# Nanobody substitutions against a RelE/ParE family toxin

Our target is a bacterial toxin of the RelE/ParE family, from a type II toxin-antitoxin system.

Target sequence: MNGIVRRRASARRDLVMNARYFAREAGFTVANRFLDAVETTLDQLARQPGLGTRYELESDVVGELRVFPVTRFRKHLIFYRSIDGGIELVRVLHGAREIHPLLAKEFGIDDTVPDADE

Starting nanobody, numbered sequentially along the chain: QVQLVESGGGLVQPGGSLRLSCAASGSLASILYMGWYRQAPGKQRELVAHISRDGSTKYADSVKGRFTISRDNAKNTVYLQMNSLKPEDTAVYYCNEPPPIGFRGGAIWIDDDDSWGQGTQVTVSS

The predicted pose of the binder on its target:
């Protein structure tokens, strides 16, 4: 019945930073609604991991990455992968950010370039 | 960088009370969310209660009406008052500042984060 959400440390930090942003700019009521919406969305994705759209990175290592917007906070995007019994929450990022570099860094792609590995 | 230290655990009989303390090394006022978590042997760590900087609180259904989270900014400490303790409350209790997610009975949350303290043991036995 209930799926698993495995949360990467980077995703946890994203949630803290997003909540801080909302608390500063719009107050704790909005920050709490954002976090409730994230939980609602992740409950849905853990049950139906295929709902998100595939997100392409240049590496086959990451080929199962998917993206899905946070309900009612659709500018915030959930990046996740399917795992046995649920999902792995990779990042929660605002769509206006430089998504590709952040995801590349998350997976160790091109963030150290001693010999042009990808 | 704020460090958090748990204390106040112990052995208590069913129906008893304990108060846990979470002492912050820096200013508590800079922390938006503080949460108490617990982990029983062989089980996943679960969020028990949280408090935001504005004083709003949330509780897991299993502890509502029995546990109260509070914060004292002057002492840089967050408390968990645990009343009407049951054997099911036996666990190691941790405090941390993750956002207050995981209270609903939907998904099972597993963190890859290893930044947890030693915690404080609460044992409720007759």
């Amino acid at each position: 019945m209930n799926g698993i959400v495995r949360r990467r440390a980077s995703a946890r930090r994203d949630l803290v930073m997003n909540a801080r942003y909302f608390a500063r700019e719009a107050g704790f009521t909005v920050a709490n609604r954002f976090l409730d919406a994230v939980e609602t969305t992740l409950d849905q994705l853990a049950r139906q991991p295929g709902l998100g759209t595939r997100y392409e990175l240049e590496s086959d290592v990451v080929g199962e990455l998917r993206v899905f917007p946070v309900t009612r906070f659709r500018k915030h995007l959930i990046f996740y992968r399917s795992i046995d019994g649920g999902i792995e929450l990779v990042r929660v990022l605002h769509g206006a950010r430089e998504i590709h570099p952040l995801l590349a860094k998350e997976f160790g792609i091109d963030d150290t370039v001693p010999d042009a590995d990808e | 960088q704020v460090q958090l230290v748990e204390s106040g655990g112990g052995l208590v009989q069913p129906g008893g009370s304990l108060r846990l303390s979470c002492a912050a090394s820096g200013s508590l006022a800079s922390i938006l969310y503080m949460g108490w978590y617990r982990q029983a042997p062989g089980k996943q760590r679960e969020l028990v209660a949280h408090i935001s900087r504005d004083g709003s609180t949330k509780y897991a259904d299993s502890v509502k009406g029995r546990f109260t989270i509070s914060r004292d900014n002057a002492k840089n400490t967050v408390y968990l008052q645990m009343n009407s303790l049951k054997p099911e409350d036996t666990a190691v209790y941790y405090c941390n500042e993750p956002p207050p997610i995981g209270f609903r009975g939907g998904a099972i949350w597993i963190d890859d984060d290893d930044s947890w303290g030693q915690g404080t043991q609460v044992t409720v036995s007759s």

Every structure and every verdict on binding here comes from a computed prediction, and none from a measurement.

## P98S

We begin in the binder's CDR3, where Pro98, which only grazes the target's Arg7 and Arg12, becomes serine. Looking at P98S, the predicted binding verdict is strongly favorable, and this mutant becomes the parent, the design we build on and compare against.

The serine itself makes no lasting contact. Next door, though, the backbone of the binder's Glu97 gains a hydrogen bond to the target's Arg12, while the binder's Ala107 slips off the target's Val5. Proline restricts the backbone, so removing it may let the loop settle more comfortably.

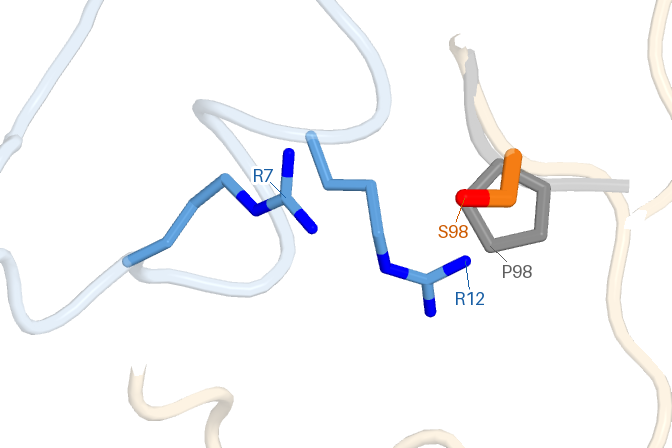
P98S near the target's Arg7 and Arg12, with the old side chain in gray, the new one in orange and target residues in blue. The close-ups each come from a single predicted structure, whose polar contacts are dashed; the text counts only contacts that most of the models share.

## I108T

Further along CDR3, Ile108 pairs its backbone with the target's Gly3 and Val5, and we replace it with threonine. It would seem that I108T leaves predicted affinity about where it was, so the parent stays.

Threonine keeps the same pairing, although the binder's Gly106 loses a hydrogen bond to the target's Asn2. Both side chains are beta-branched and suit an extended strand, which probably matters more here than being hydrophobic.

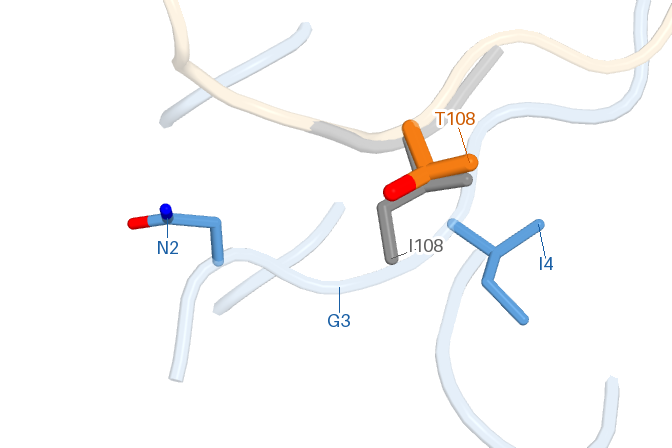
I108T beside the target's Asn2, Gly3 and Ile4.

## W109Y

Its neighbor, Trp109, rests against the target's Val5, Arg7 and Leu42. Now it becomes tyrosine. Under W109Y, predicted affinity for the target goes up, and we carry the substitution forward.

Tyrosine gives up Arg7, keeps Val5 and Leu42, and adds a hydrogen bond to the target's Asp43. Nearby bonds rearrange, with the binder's Arg104 gaining a backbone hydrogen bond to the target's Glu39. Notice that this site has a hydrophobic patch beside an acid. A ring tipped with a hydroxyl can plausibly satisfy both.

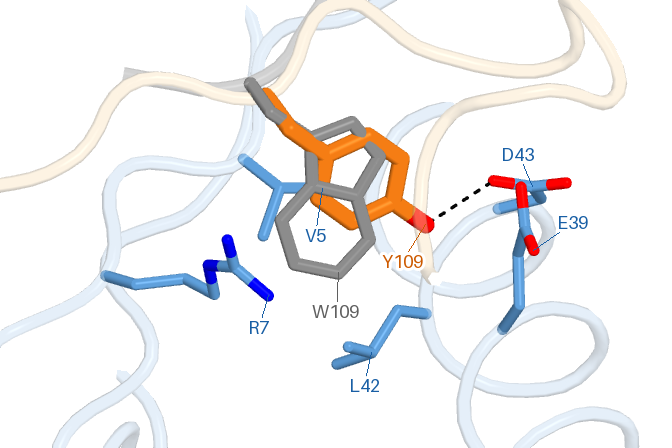
W109Y among the target's Val5, Arg7, Glu39, Leu42 and Asp43.

## D54G

Over in CDR2, the binder's Asp54 lies against the target's Phe28, and this mutant turns it into glycine. For D54G, the computed binding verdict is unfavorable, and we keep the parent.

Glycine has no steady hold on the target, and a new contact between the binder's Leu32 and the target's Ala19 does not make up for it. The cost may come from uncovering part of Phe28, or from making CDR2 more flexible.

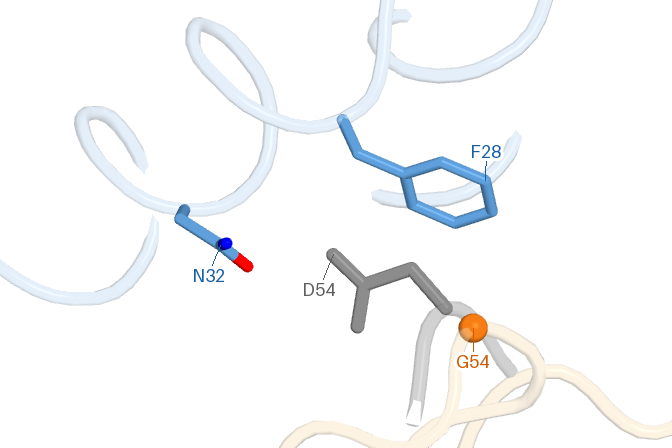
D54G near the target's Phe28 and Asn32.

## A107P

Back in CDR3, Ala107 sits against the target's Asp43, just before the paired strand. We make it proline. It would seem that A107P leaves predicted affinity far lower, so we drop it.

The proline touches the target's Ile4 and pairs its backbone with Val5, as the binder's Tyr109 now does too. Meanwhile the binder's Ile108 loses its pairing with Gly3 and Val5. This looks like a strand that has slipped out of register, perhaps because proline's rigid ring cannot follow the original path.

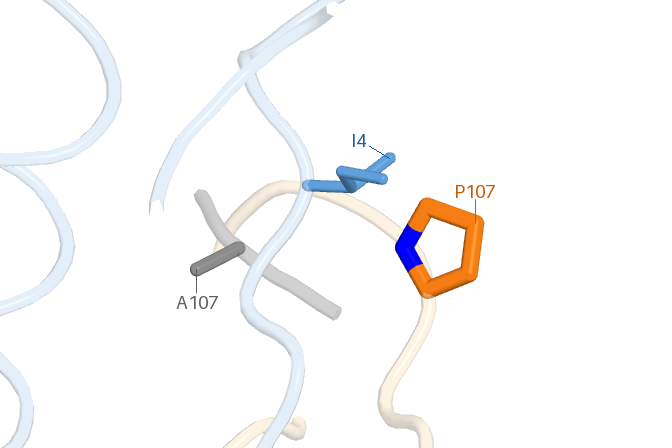
A107P beside the target's Ile4, with the old binder laid onto the new pose.

## S30P

Here is another proline, this time in CDR1, replacing Ser30, which just brushes the target's Arg20. Under S30P, modelled affinity holds steady, and the parent is unchanged.

Pro30 brushes Arg20 in the same way. At the rim of the interface, there seems to be little for a proline to disturb or improve.

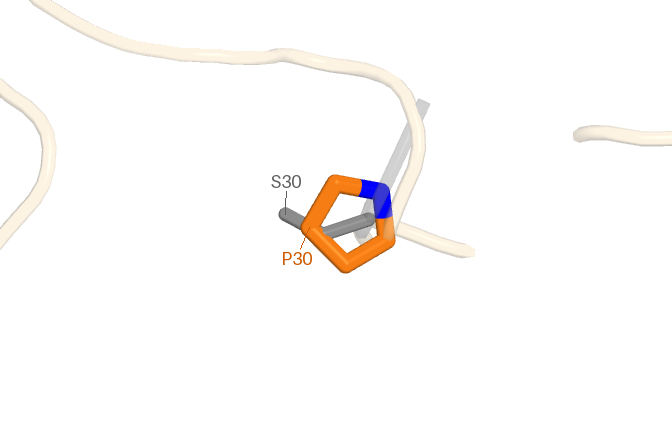
S30P, with no target residue close enough to be drawn.

## I110V

The binder's Ile110 touches the target's Ile4 and pairs its backbone with Val5 and Arg7. We shorten it to valine. Looking at I110V, the predicted verdict is neutral, and we stay with isoleucine.

Valine loses Ile4 but preserves the pairing. Farther away, the binder's Asp54 comes off the target's Phe28, so that contact may not be the whole story behind D54G. As at position 108, the backbone appears to do most of the work.

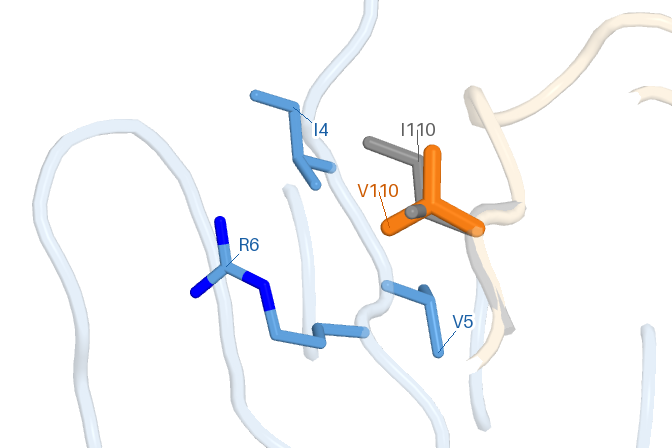
I110V alongside the target's Ile4, Val5 and Arg6.

## G102E

Next comes Gly102 in CDR3, whose backbone hydrogen-bonds to the target's Glu39. It becomes glutamate. It would seem that G102E leaves computed affinity much lower, and we set it aside.

The new glutamate does form a salt bridge with the target's Arg7. But the backbone bonds to Glu39 from both position 102 and the binder's Arg104 disappear, and the binder's Ile101 leaves the target's Val38. The turn probably needs glycine's small size and freedom, and an acid so close to Glu39 may also be repelled.

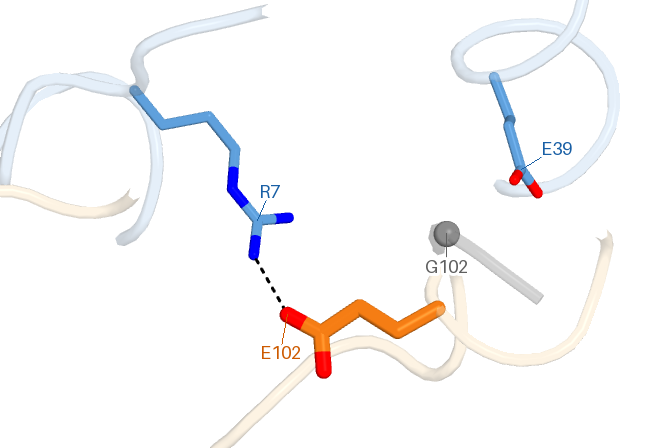
G102E with the target's Arg7 and Glu39.

## D114N

Near the end of CDR3, Asp114 has only glancing contact with the target's Ala9. Asparagine takes away its charge while keeping much the same shape. Under D114N, expected affinity stays about level, so the parent stands.

Asn114 skims the target's Ala9 and Arg12 without engaging either. The charge at this outlying position apparently contributes little.

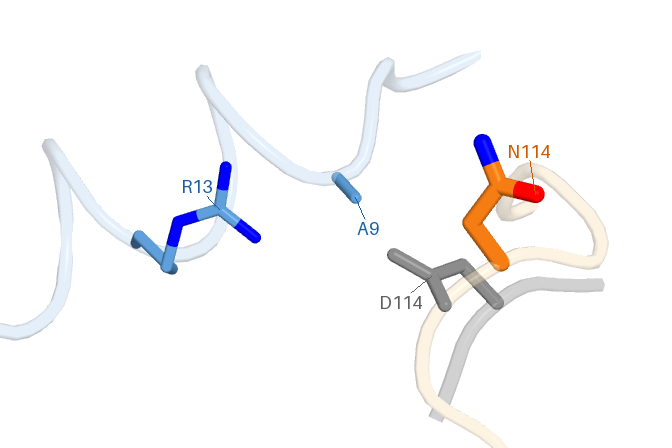
D114N near the target's Ala9 and Arg13.

## Y33R

In CDR1, Tyr33 lies against the target's Ala19 and Leu35 and hydrogen-bonds to Asn32. We swap it for arginine. For Y33R, the predicted binding verdict is strongly unfavorable, and tyrosine stays.

Arginine keeps Leu35, bonds to Asn32 and adds a salt bridge to the target's Asp36, which sounds attractive. Yet Ala19 is lost, and the binder's Leu32, Asp54 and Ile101 let go of the target's Arg20, Phe28 and Val38, respectively. A flexible, charged chain is probably a poor replacement for a broad ring on this largely hydrophobic helical surface.

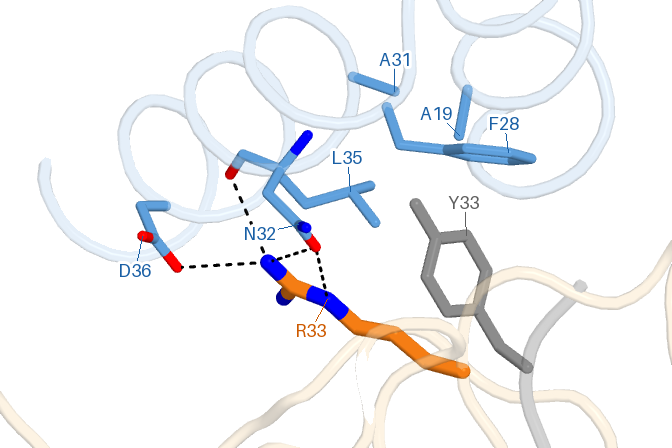
Y33R among the target's Ala19, Phe28, Ala31, Asn32, Leu35 and Asp36.

## S98R

We return to the binder's Ser98, which has no stable contact in the parent, and try arginine. It would seem that S98R leaves predicted affinity lower, so we retain serine.

Arg98 puts a positive charge close to the target's Arg12. The binder's Glu97 also loses its hydrogen bond to Arg12, its contact with Val16 and its salt bridge to Arg20. Repulsion, bulk or both may be displacing this part of the loop.

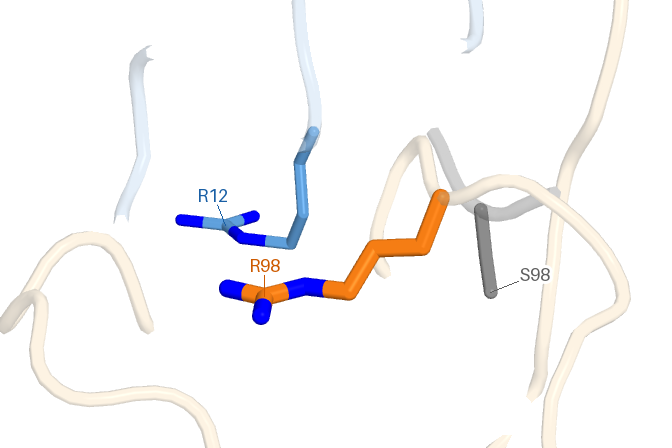
S98R beside the target's Arg12.

## Y33H

Now the binder's Tyr33 again, with its contacts to the target's Ala19, Leu35 and Asn32. This time it becomes histidine. Under Y33H, computed affinity goes down, and the parent remains.

Histidine touches the target's Phe28 and Leu35 but misses Ala19 and the bond to Asn32, while the binder's Leu32 picks up Ala19 and Ala23. The penalty is milder than with arginine. Both replacements lose Ala19, suggesting that tyrosine's larger ring spans this surface best.

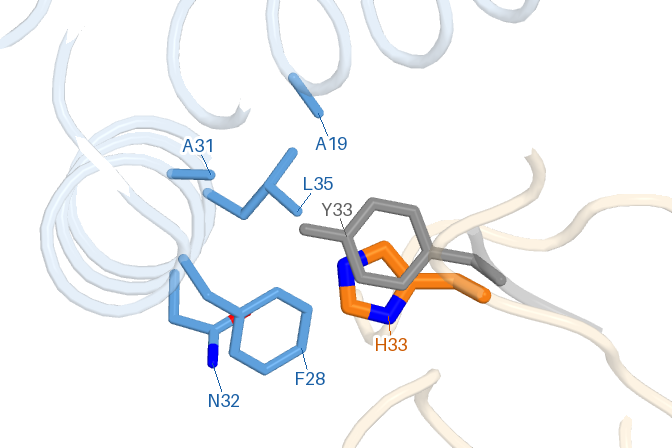
Y33H among the target's Ala19, Phe28, Ala31, Asn32 and Leu35.

## L32D

One position earlier in CDR1, Leu32 nestles against the target's Arg20 and Phe28. We change it to aspartate. Looking at L32D, the modelled verdict is strongly unfavorable, and we do not keep it.

The mutant cannot be placed reliably on the target, so we have no new contacts to read. A reasonable guess is that burying a charge beside Phe28 costs more than Arg20 could repay.

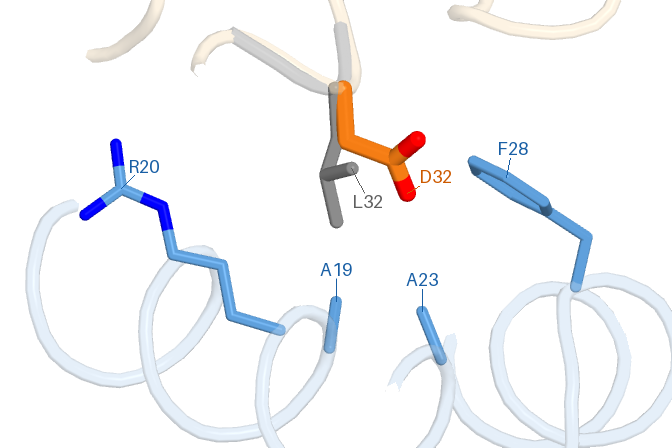
L32D laid onto the parent's pose, near the target's Ala19, Arg20, Ala23 and Phe28.

## R53S

In CDR2, Arg53 also leans on the target's Phe28, and we trim it to serine. It would seem that R53S leaves predicted affinity higher. This mutant becomes the parent, carrying P98S+W109Y+R53S.

Serine hardly reaches Phe28. The binder's Glu97 also loses its hydrogen bond to the target's Arg12, and the binder's Pro99 loses the target's Leu35. The contacts do not explain the gain, though shedding a long, charged side chain beside a hydrophobic ring might help.

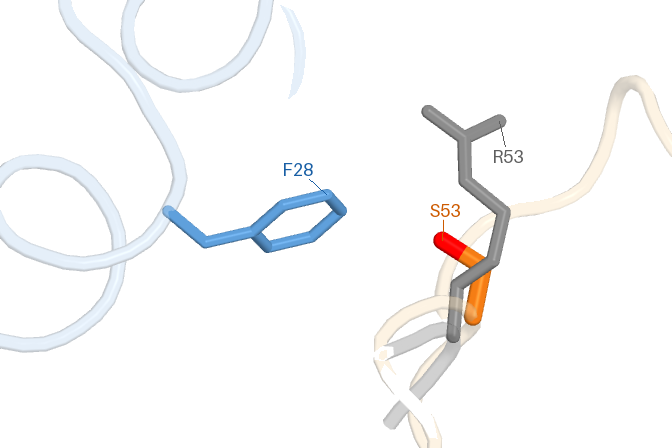
R53S next to the target's Phe28.

## Y109W

On this new background, we take the binder's Tyr109, which touches the target's Val5 and Leu42 and bonds to Asp43, back to tryptophan. Under Y109W, predicted affinity falls sharply, and tyrosine stays.

Tryptophan regains the target's Arg7 but loses the bond to Asp43, and the binder's Arg104 loses its backbone bond to the target's Glu39. That mirrors W109Y and supports the idea that tyrosine suits both this site and the loop around it.

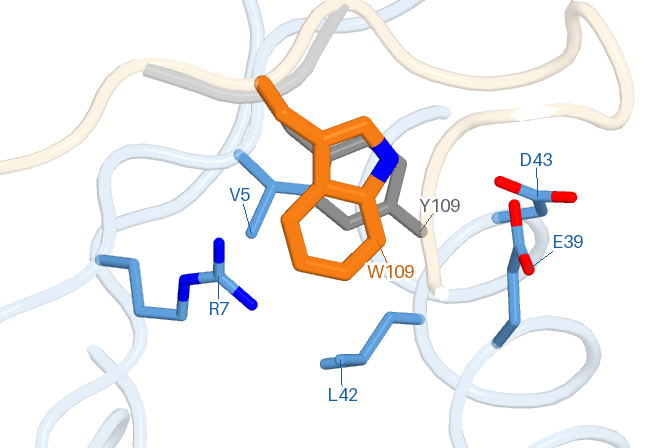
Y109W among the target's Val5, Arg7, Glu39, Leu42 and Asp43.

## S98F

The binder's Ser98 now lightly touches the target's Arg7, Arg12 and Val16, and we replace it with phenylalanine. For S98F, the computed binding verdict is unfavorable, so serine stays.

The ring settles against Arg12. Despite some gains elsewhere, the binder's Pro99 loses Arg12, its Glu97 loses Val16, and its Asp112 no longer pairs with the backbone of Arg7. With proline, arginine and phenylalanine all trailing serine, this position seems to favor a small residue that leaves the backbone free.

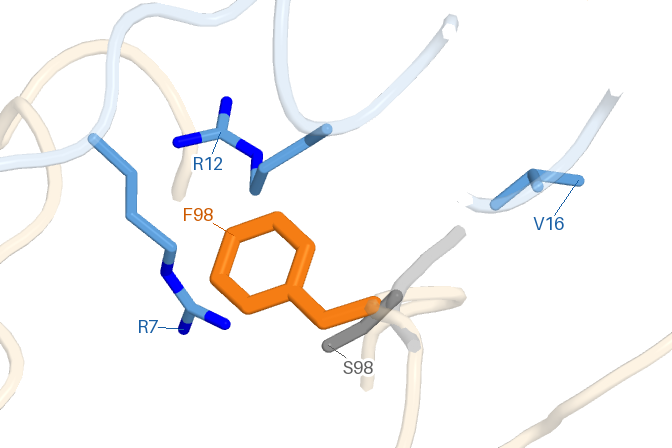
S98F near the target's Arg7, Arg12 and Val16.

## P98S+W109Y+R53S

Our best design combines these three substitutions. It is predicted to bind far better than the starting nanobody, and its interface is modelled with confidence.

Final sequence: QVQLVESGGGLVQPGGSLRLSCAASGSLASILYMGWYRQAPGKQRELVAHISSDGSTKYADSVKGRFTISRDNAKNTVYLQMNSLKPEDTAVYYCNESPPIGFRGGAIYIDDDDSWGQGTQVTVSS

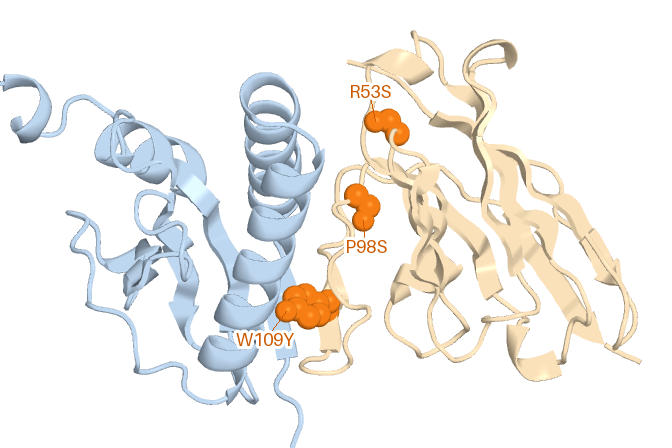
The whole final complex, with the target in pale blue, the binder in pale orange and the side chains that differ from the start as orange spheres.

## What this target wants

So what do the predictions favor? First, a CDR3 strand whose backbone, at positions 108, 110 and 112, pairs with the target's Gly3, Val5 and Arg7. Beta-branched alternatives are tolerated at 108 and 110. Tyrosine is preferred at 109, covering the target's Val5 and Leu42 while bonding to Asp43, and the binder's Asp111 forms salt bridges with the target's Arg7 and Arg12.

Second, they favor hydrophobic cover for the helices. The binder's Leu32 and Tyr33 meet the target's Ala19, Arg20, Phe28 and Leu35, with the binder's Asp54 also against Phe28. The binder's Pro99, Pro100 and Ile101, never varied here, extend that cover toward the target's Leu15 and Val38. Glycine at 102, along with Arg104, holds the loop against the target's Glu39, and small serines do well at 53 and 98.

The predictions discourage charge at binder positions 32, 33 and 102, bulk at 98, glycine at 54 and proline at 98 or 107, while the changes tried at 30 and 114 matter little. Above all, they disfavor a new salt bridge that comes at the expense of the surrounding fit.